# Tuning an antibody against an ArsR-type protein

The target is an HTH arsR-type domain-containing protein, a member of the helix-turn-helix family. The antibody Fv sits across helices, adjoining loops and a nearby strand.

Target sequence: MALTEGPLDLDRAGRLAGTFKALGDPVRLRLLSMIASAADGEICVCDLTEAFSLTGPTISHHLRILREAGLVHGTRRGTWVYYRALPAELTRLAGVLVADRAALTPA

Starting antibody: VH: EVQLVQSGAEVKKPGSSVKVSCKASGYTFTDYYMHWVRQAPGQGLEWIGEIIPYYGRTKYNQKFKDRATLTVDKSTSTAYMELSSLRSEDTAVYYCARMDFDGDRTGIDVWGQGTLVTVSS VL: DIQMTQSPSSVSASVGDRVTITCKASQSIYDFLAWYQQKPGKSPKLLIYKGGNLASGVPSRFSDSGSGTDFTLTISSLQPEDFATYFCQQVYSTPLTFGGGTKVEIK

This is the structural model for those sequences.
């Protein structure tokens, strides 16, 4: 639902603000981009960590924020977690900001 | 009981190498990062690098990248740190130290007892 | 690399005193800071891990405050076993870096 379609109530505004806050970090944006563009549709936390000069626990912290915001999903395979992006939520967020795109698919 | 037990003290000549071992017990060796940190006499702590025992993947402090090698033997739950081209400035106590994968519990929670490496001519 | 500037380098205090140690990061490390206690001839011991959380078995007289770049370790009522050297450490990025240490001495 686009912002121009009507005023948000407080509960909706709170949830949306939390999700945008999860995206409002350069490390999390880069993580999301890497996950969303992964050739196999998913990527191991170990490969994500390799791309940064951050500690593995720091990467895991940021991934938890993205996961709790509903932007990624983690699946444990053996000892390690693999992440994939959740395109429906990304599309829904894009729809919130596109004021002149009345043809956007509803959630 | 979680323990990290290191090999004994070493005296080395400049230009030689040293390999310090760190035997882990009381926990699943492949579930934690292993870090190596050194402390020169009367000085602060300096990070050398880390290894992920499950994968064998390493990251190094750039200062040591060309001289330090971190390895593990998963079958014996033992981590190794080798430092080559030793100089007198490398005289320090060398620690192995584990860190949880969990991003909410980030900190080095278990340290080895330390291994004194003395480099003198 | 993130530099950690710790002050003071030493403090003389009496049992029962409140002791405050500061640690400044050269850039934001969010709440990714750990504190260690080290006694002569011993390995460091974890006091506080990320987010100001006390490690197991650490007395409640130890506390941490701050986020971003400025952090403070407080010992609310100094005890005889607290005379030691204290180090901060950022656990946000590699290389991991430590403060220069603060020696707490009996007055």
């Amino acid at each position: 639902m686009a912002l121009t379609e009507g005023p948000l109530d407080l509960d909706r505004a709170g949830r949306l603000a939390g999700t945008f806050k999860a995206l409002g970090d350069p490390v999390r944006l880069r993580l999301l981009s890497m996950i969303a563009s992964a050739a196999d549709g998913e990527i191991c936390v170990c490969d994500l960590t390799e791309a940064f000069s951050l500690t593995g626990p720091t990467i895991s912290h940021h991934l938890r924020i993205l996961r709790e915001a509903g932007l990624v999903h983690g699946t444990r395979r053996g000892t390690w977690v693999y992440y994939r992006a959740l395109p429906a939520e990304l599309t829904r967020l894009a729809g919130v900001l596109v004021a002149d795109r009345a043809a956007l698919t509803p959630a | 009981e979680v323990q990290l037990v290191q090999s004994g003290a070493e005296v080395k000549k400049p230009g030689s190498s040293v390999k310090v071992s760190c035997k882990a017990s009381g926990y699943t060796f492949t579930d934690y990062y292993m870090h190596w940190v050194r402390q020169a006499p009367g000085q602060g702590l300096e990070w050398i690098g880390e290894i992920i025992p499950y994968y064998g993947r390493t990251k190094y402090n750039q200062k040591f990248k060309d001289r330090a090698t971190l390895t593990v033997d998963k079958s014996t739950s033992t981590a190794y740190m080798e430092l080559s081209s030793l100089r007198s400035e490398d005289t320090a106590v060398y620690y192995c130290a584990r860190m949880d994968f969990d991003g909410d519990r980030t900190g080095i929670d278990v340290w080895g007892q330390g291994t004194l490496v003395t480099v003198s001519s | 690399d993130i530099q950690m500037t710790q002050s003071p380098s030493s403090v003389s205090a009496s049992v029962g005193d409140r002791v405050t140690i500061t640690c400044k990061a050269s850039q934001s490390i969010y709440d990714f800071l750990a504190w260690y206690q080290q006694k002569p001839g011993k390995s460091p011991k974890l006091l506080i891990y990320k987010g100001g959380n006390l490690a197991s078995g650490v007395p409640s007289r130890f506390s941490d405050s701050g986020s971003g770049t400025d952090f403070t370790l407080t010992i609310s009522s100094l005890q005889p076993e607290d005379f030691a050297t204290y180090f901060c450490q950022q656990v946000y990025s590699t290389p991991l870096t430590f403060g220069g240490g603060t020696k707490v001495e009996i007055k």

The site centres on target residues Cys44 to Arg64 and Thr79 to Tyr82. Antibody residues carry H: (heavy chain) or L: (light chain), and unprefixed residues belong to the target. Numbering is sequential along each chain.

All structures and outcomes here are computed, and none has been checked by experiment. Each mutant is compared with its parent, the best design so far.

## 1. H:I52L

H:Ile52 rests against Trp80. Does H:I52L hurt predicted binding?

No, it is essentially unchanged, and the parent stays. Leucine also meets Trp80, suggesting that either aliphatic shape fits.

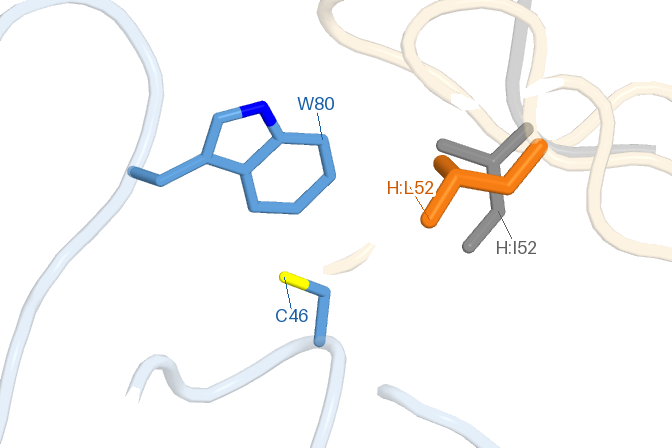
H:I52L near Cys46 and Trp80, with the old side chain gray, the new one orange and target residues blue. Here and below, any dashes link polar atoms that lie close in one sampled model; some don't hold up in repeat predictions, and the text doesn't count them.

## 2. H:G103D + H:T106V

H:Gly103 only grazes Pro57, Ser60 and His61, while H:Thr106 lies against Pro57. Does this pair reduce modelled binding?

No, it increases it, and the mutant becomes the parent. H:Asp103 presses against the residues glycine grazed and forms a salt bridge with Arg64. H:Val106 offers Pro57 a wholly nonpolar side chain. Either mutation could account for the gain.

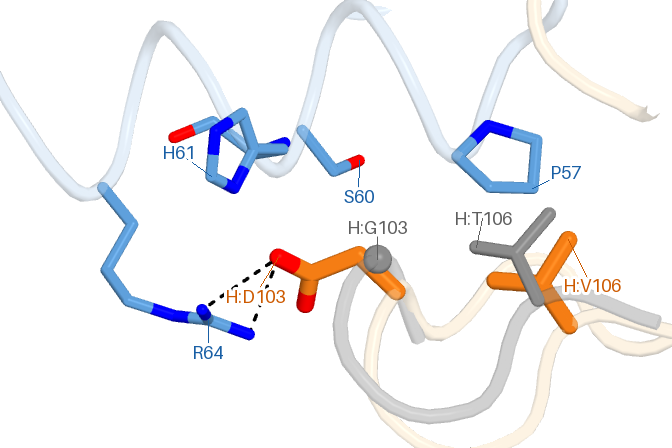
H:G103D + H:T106V with Pro57, Ser60, His61 and Arg64.

## 3. H:Y55M + H:K59F

H:Tyr55 contacts Cys46 and Trp80, and H:Lys59 hydrogen-bonds to the backbone of Thr49, Phe52 and Leu54. Do these mutations make a weaker predicted binder?

Yes, weaker, so both are dropped. Methionine keeps tyrosine's partners, but H:Phe59 merely leans on Thr49. The likely cost is lysine's hydrogen bonds, which a phenyl ring cannot donate.

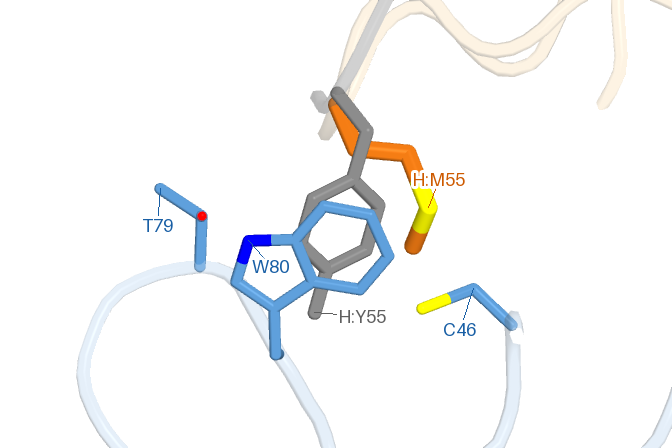
H:Y55M near Cys46, Thr79 and Trp80, with the old binder overlaid on the new pose.

## 4. H:M99N + L:Y92F

H:Met99 sits against Pro57. L:Tyr92 contacts Leu54 and Thr58, and its backbone hydrogen-bonds to Thr55 and Thr58. Can you tell whether this pair damages the interface?

Yes, binding is predicted to suffer, and the parent stays. L:Phe92 preserves tyrosine's contacts, whereas the shorter, polar H:Asn99 hardly reaches Pro57. That points to H:M99N, though neither mutation is tested alone.

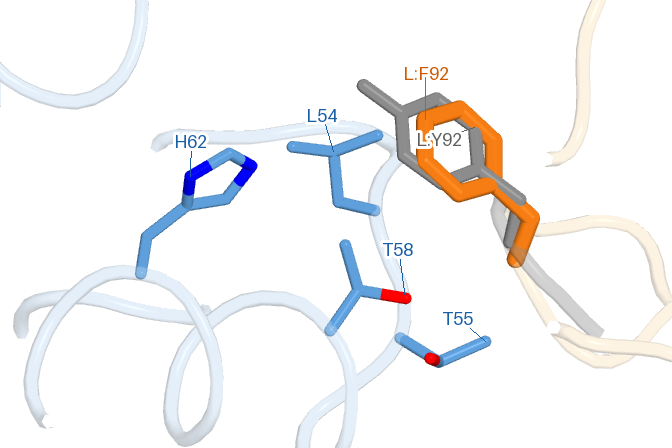
L:Y92F with Leu54, Thr55, Thr58 and His62.

## 5. L:Y30E

In the parent, L:Tyr30 just brushes Asp25. Does L:Y30E hurt computed binding?

No, it is about the same, and the mutation is not kept. Glutamate only skims His61 and His62, so this position seems peripheral.

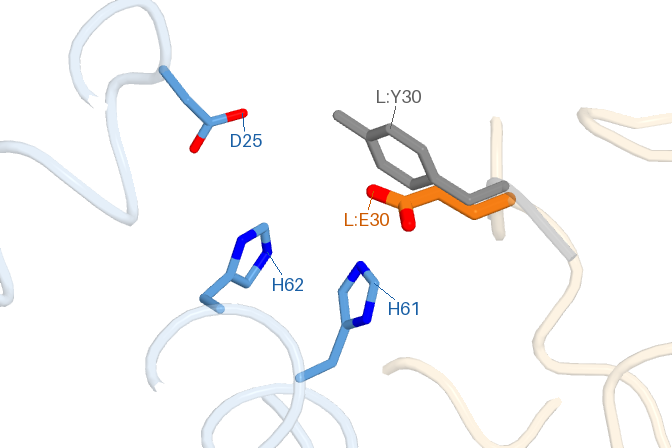
L:Y30E with Asp25, His61 and His62.

## 6. H:Y55V + L:T94S

H:Tyr55 touches Cys46 and Trp80, while L:Thr94 pairs backbone to backbone with Ser53. Do these mutations reduce predicted binding?

No, it holds, and the parent remains. H:Val55 keeps Cys46 but loses Trp80, while neighbouring H:Tyr54 gains Cys46 and a hydrogen bond to Tyr82. L:Ser94 retains the pairing and adds a hydrogen bond to Ser53. Gains and losses may cancel.

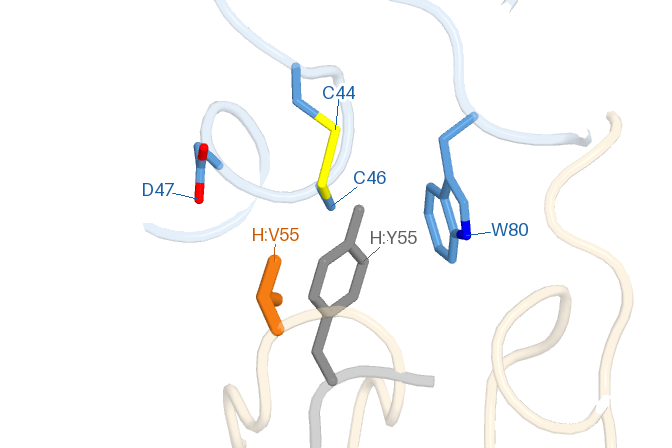
H:Y55V with Cys44, Cys46, Asp47 and Trp80.

## 7. H:Y54V + L:Y92W

H:Tyr54 lies against Thr79 and Trp80, and L:Tyr92 against Leu54 and Thr58. Does this pair make the antibody a weaker binder?

No, predicted binding is unchanged, and neither is adopted. H:Val54 still reaches Trp80, and L:Trp92 keeps the packing and backbone hydrogen bonds, which probably explains the tolerance.

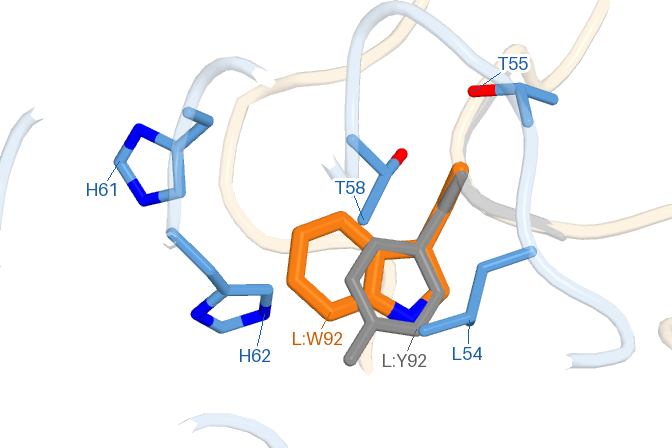
L:Y92W with Leu54, Thr55, Thr58, His61 and His62.

## 8. H:F101Y + H:D104E

H:Phe101 rests on Trp80, and H:Asp104 scarcely meets Arg64. Would you expect these mutations to damage the interface?

No, modelled binding holds, so the parent stays. H:Tyr101 keeps Trp80 and hydrogen-bonds to Arg76 and, through its backbone, Ser60. H:Glu104 remains marginal. H:Met99 loses its packing against Pro57, perhaps offsetting the new bonds.

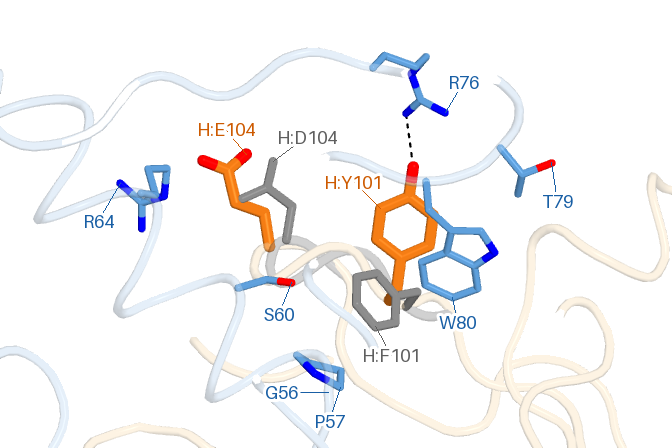
H:F101Y + H:D104E with Pro57, Ser60, Arg64, Arg76 and Trp80.

## 9. L:S93N

L:Ser93 contacts Leu54. Does L:S93N hurt predicted binding?

No, it is essentially unchanged, and serine is retained. Asparagine adds hydrogen bonds to Ser53 and the Leu54 backbone, but these may only replace bonds to water.

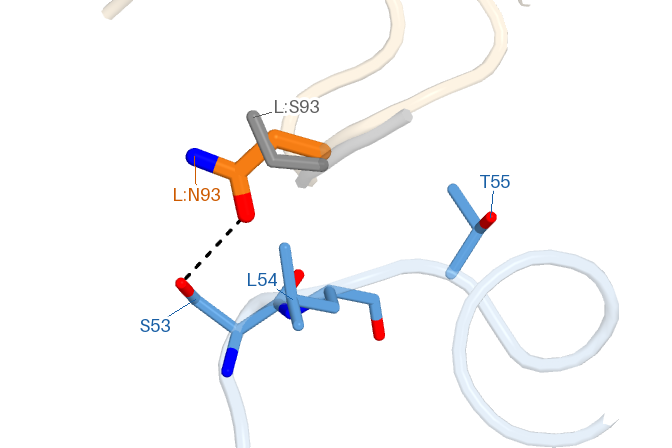
L:S93N with Ser53, Leu54 and Thr55.

## 10. H:D100N + H:I108F

H:Asp100 grazes Pro57, and H:Ile108 makes no consistent contact with the target. Does this pair reduce computed binding?

No, it increases it, and both pass into the new parent. Neither residue gains a contact, although L:Phe32 now meets Pro57 and the L:Tyr92 backbone adds a hydrogen bond to Thr55. Direct contacts do not explain the gain, which may come from a shift in the third heavy-chain loop.

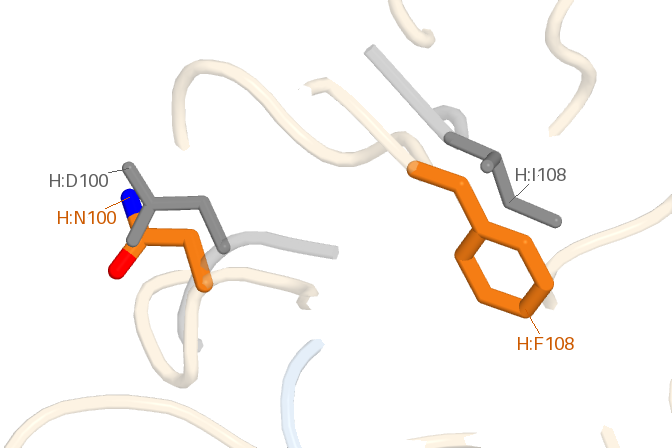
H:D100N + H:I108F, with no target residue close enough to draw.

## 11. H:F101R + L:F32L

H:Phe101 rests on Trp80 and bonds to Ser60 through its backbone. L:Phe32 covers Pro57, Thr58 and His61. Do these mutations make a weaker predicted binder?

Yes, far weaker, and both are discarded. H:Arg101 reaches Thr79 and Trp80 but loses the Ser60 bond and brings positive charge near Arg76. L:Leu32 keeps only Thr58. Repulsion and lost packing may both contribute.

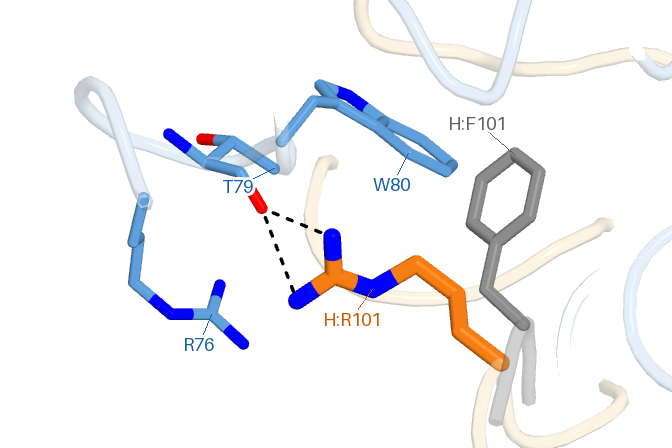
H:F101R with Arg76, Thr79 and Trp80.

## 12. H:F101Y

H:Phe101 has the same partners, Trp80 and Ser60. Can you tell whether H:F101Y alone damages the interface?

No, binding is predicted to hold, and phenylalanine stays. Tyrosine keeps both partners and adds Thr79. An uncharged aromatic ring seems sufficient, with or without the hydroxyl.

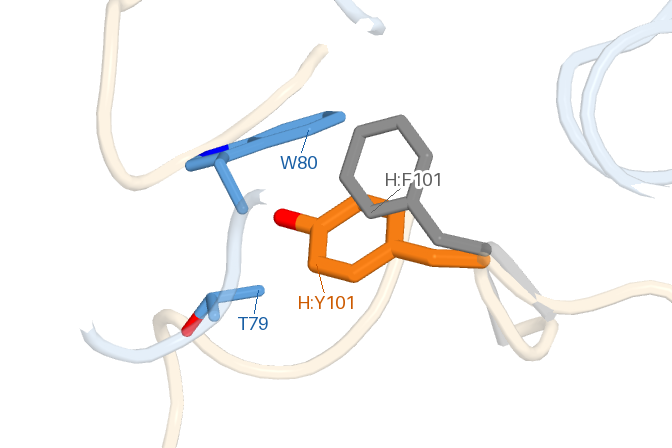
H:F101Y with Thr79 and Trp80.

## 13. H:V106I + L:Y92W

H:Val106 sits against Pro57, while L:Tyr92 engages Leu54, Thr55 and Thr58. Does this pair hurt modelled binding?

Yes, it does, so the parent stands. H:Ile106 still touches Pro57, and L:Trp92 keeps its packing but loses the bond to the Thr55 side chain. Tryptophan is tolerated in mutant 7, hinting at crowding by isoleucine, but that mutant has a different parent.

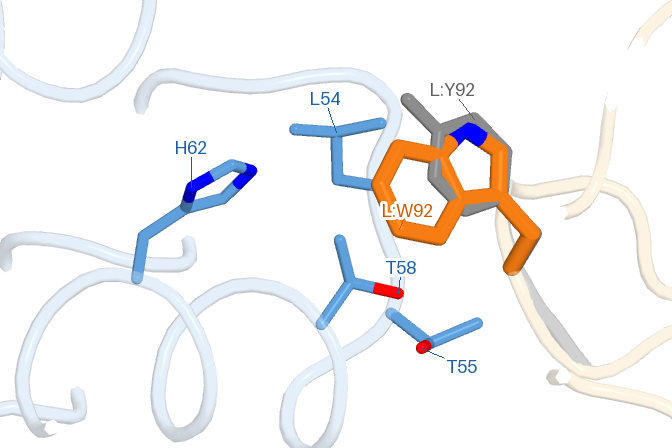
L:Y92W with Leu54, Thr55, Thr58 and His62.

## 14. H:D103S + L:F32Y

H:Asp103 contacts Ser60 and His61 and forms a salt bridge with Arg64. L:Phe32 covers Pro57, Thr58 and His61. Do these mutations reduce predicted binding?

Yes, sharply, and neither is kept. H:Ser103 touches Pro57 in place of Ser60 and His61 and offers Arg64 only a hydrogen bond, while L:Tyr32 loses Pro57. H:Asp104 takes over the salt bridge without rescuing the mutant. The acid's placement may matter, though the added hydroxyl could also be costly.

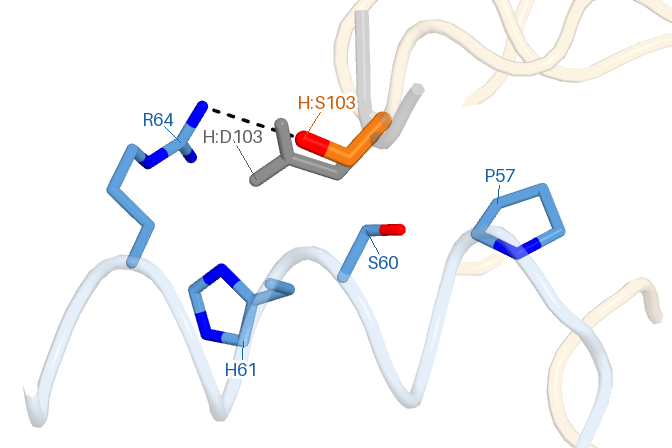
H:D103S with Pro57, Ser60, His61 and Arg64.

## 15. H:Y55N

H:Tyr55 lies against Cys44, Cys46 and Trp80. Does H:Y55N make a weaker predicted binder?

No, a stronger one, and the mutation is kept. H:Asn55 still touches Cys46 and hydrogen-bonds to its backbone and to Asp47. H:Tyr54 gains Cys46 and Tyr82, as it does in mutant 6 without net benefit. The amide's own hydrogen bonds, absent with methionine or valine, are therefore the likelier reason.

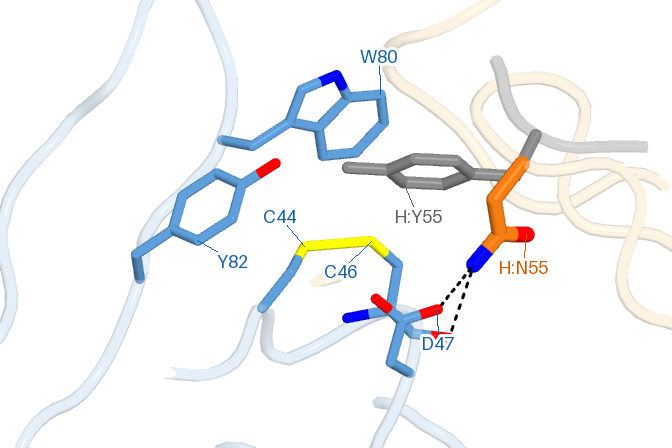
H:Y55N with Cys44, Cys46, Asp47, Trp80 and Tyr82.

## What the predictions favor

The best design carries H:Y55N + H:D100N + H:G103D + H:T106V + H:I108F and is predicted to bind far better than the start, with a confidently modelled interface.

Final antibody: VH: EVQLVQSGAEVKKPGSSVKVSCKASGYTFTDYYMHWVRQAPGQGLEWIGEIIPYNGRTKYNQKFKDRATLTVDKSTSTAYMELSSLRSEDTAVYYCARMNFDDDRVGFDVWGQGTLVTVSS VL: DIQMTQSPSSVSASVGDRVTITCKASQSIYDFLAWYQQKPGKSPKLLIYKGGNLASGVPSRFSDSGSGTDFTLTISSLQPEDFATYFCQQVYSTPLTFGGGTKVEIK

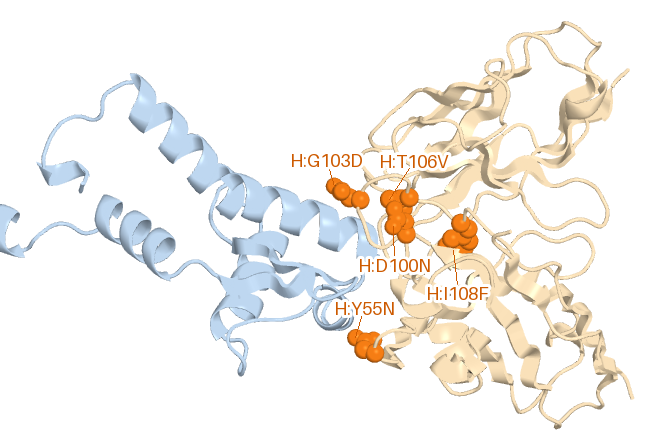
The final complex, with the target pale blue, the antibody pale orange and side chains that differ from the start as orange spheres.

The predictions favor a small amide at H:55 for Cys46 and Asp47, an acid at H:103 facing Arg64, and lysine at H:59 for the target's backbone. They also favor an uncharged ring at H:101 against Trp80, phenylalanine at L:32 against Thr58 and His61, and nonpolar H:Met99 and H:Val106 around Pro57. H:Arg57 pairs with Asp47 and Glu50, while the backbone of L:91, L:92 and L:94 holds the stretch from Ser53 to Thr58. H:Asn100 and H:Phe108 appear to help indirectly as a pair.

Choices to avoid are inferred from paired mutations and are less certain: positive charge near Arg76, a side chain at H:59 that cannot donate hydrogen bonds, a short polar residue at H:99, extra bulk at H:106, and replacing H:Asp103 or L:Phe32.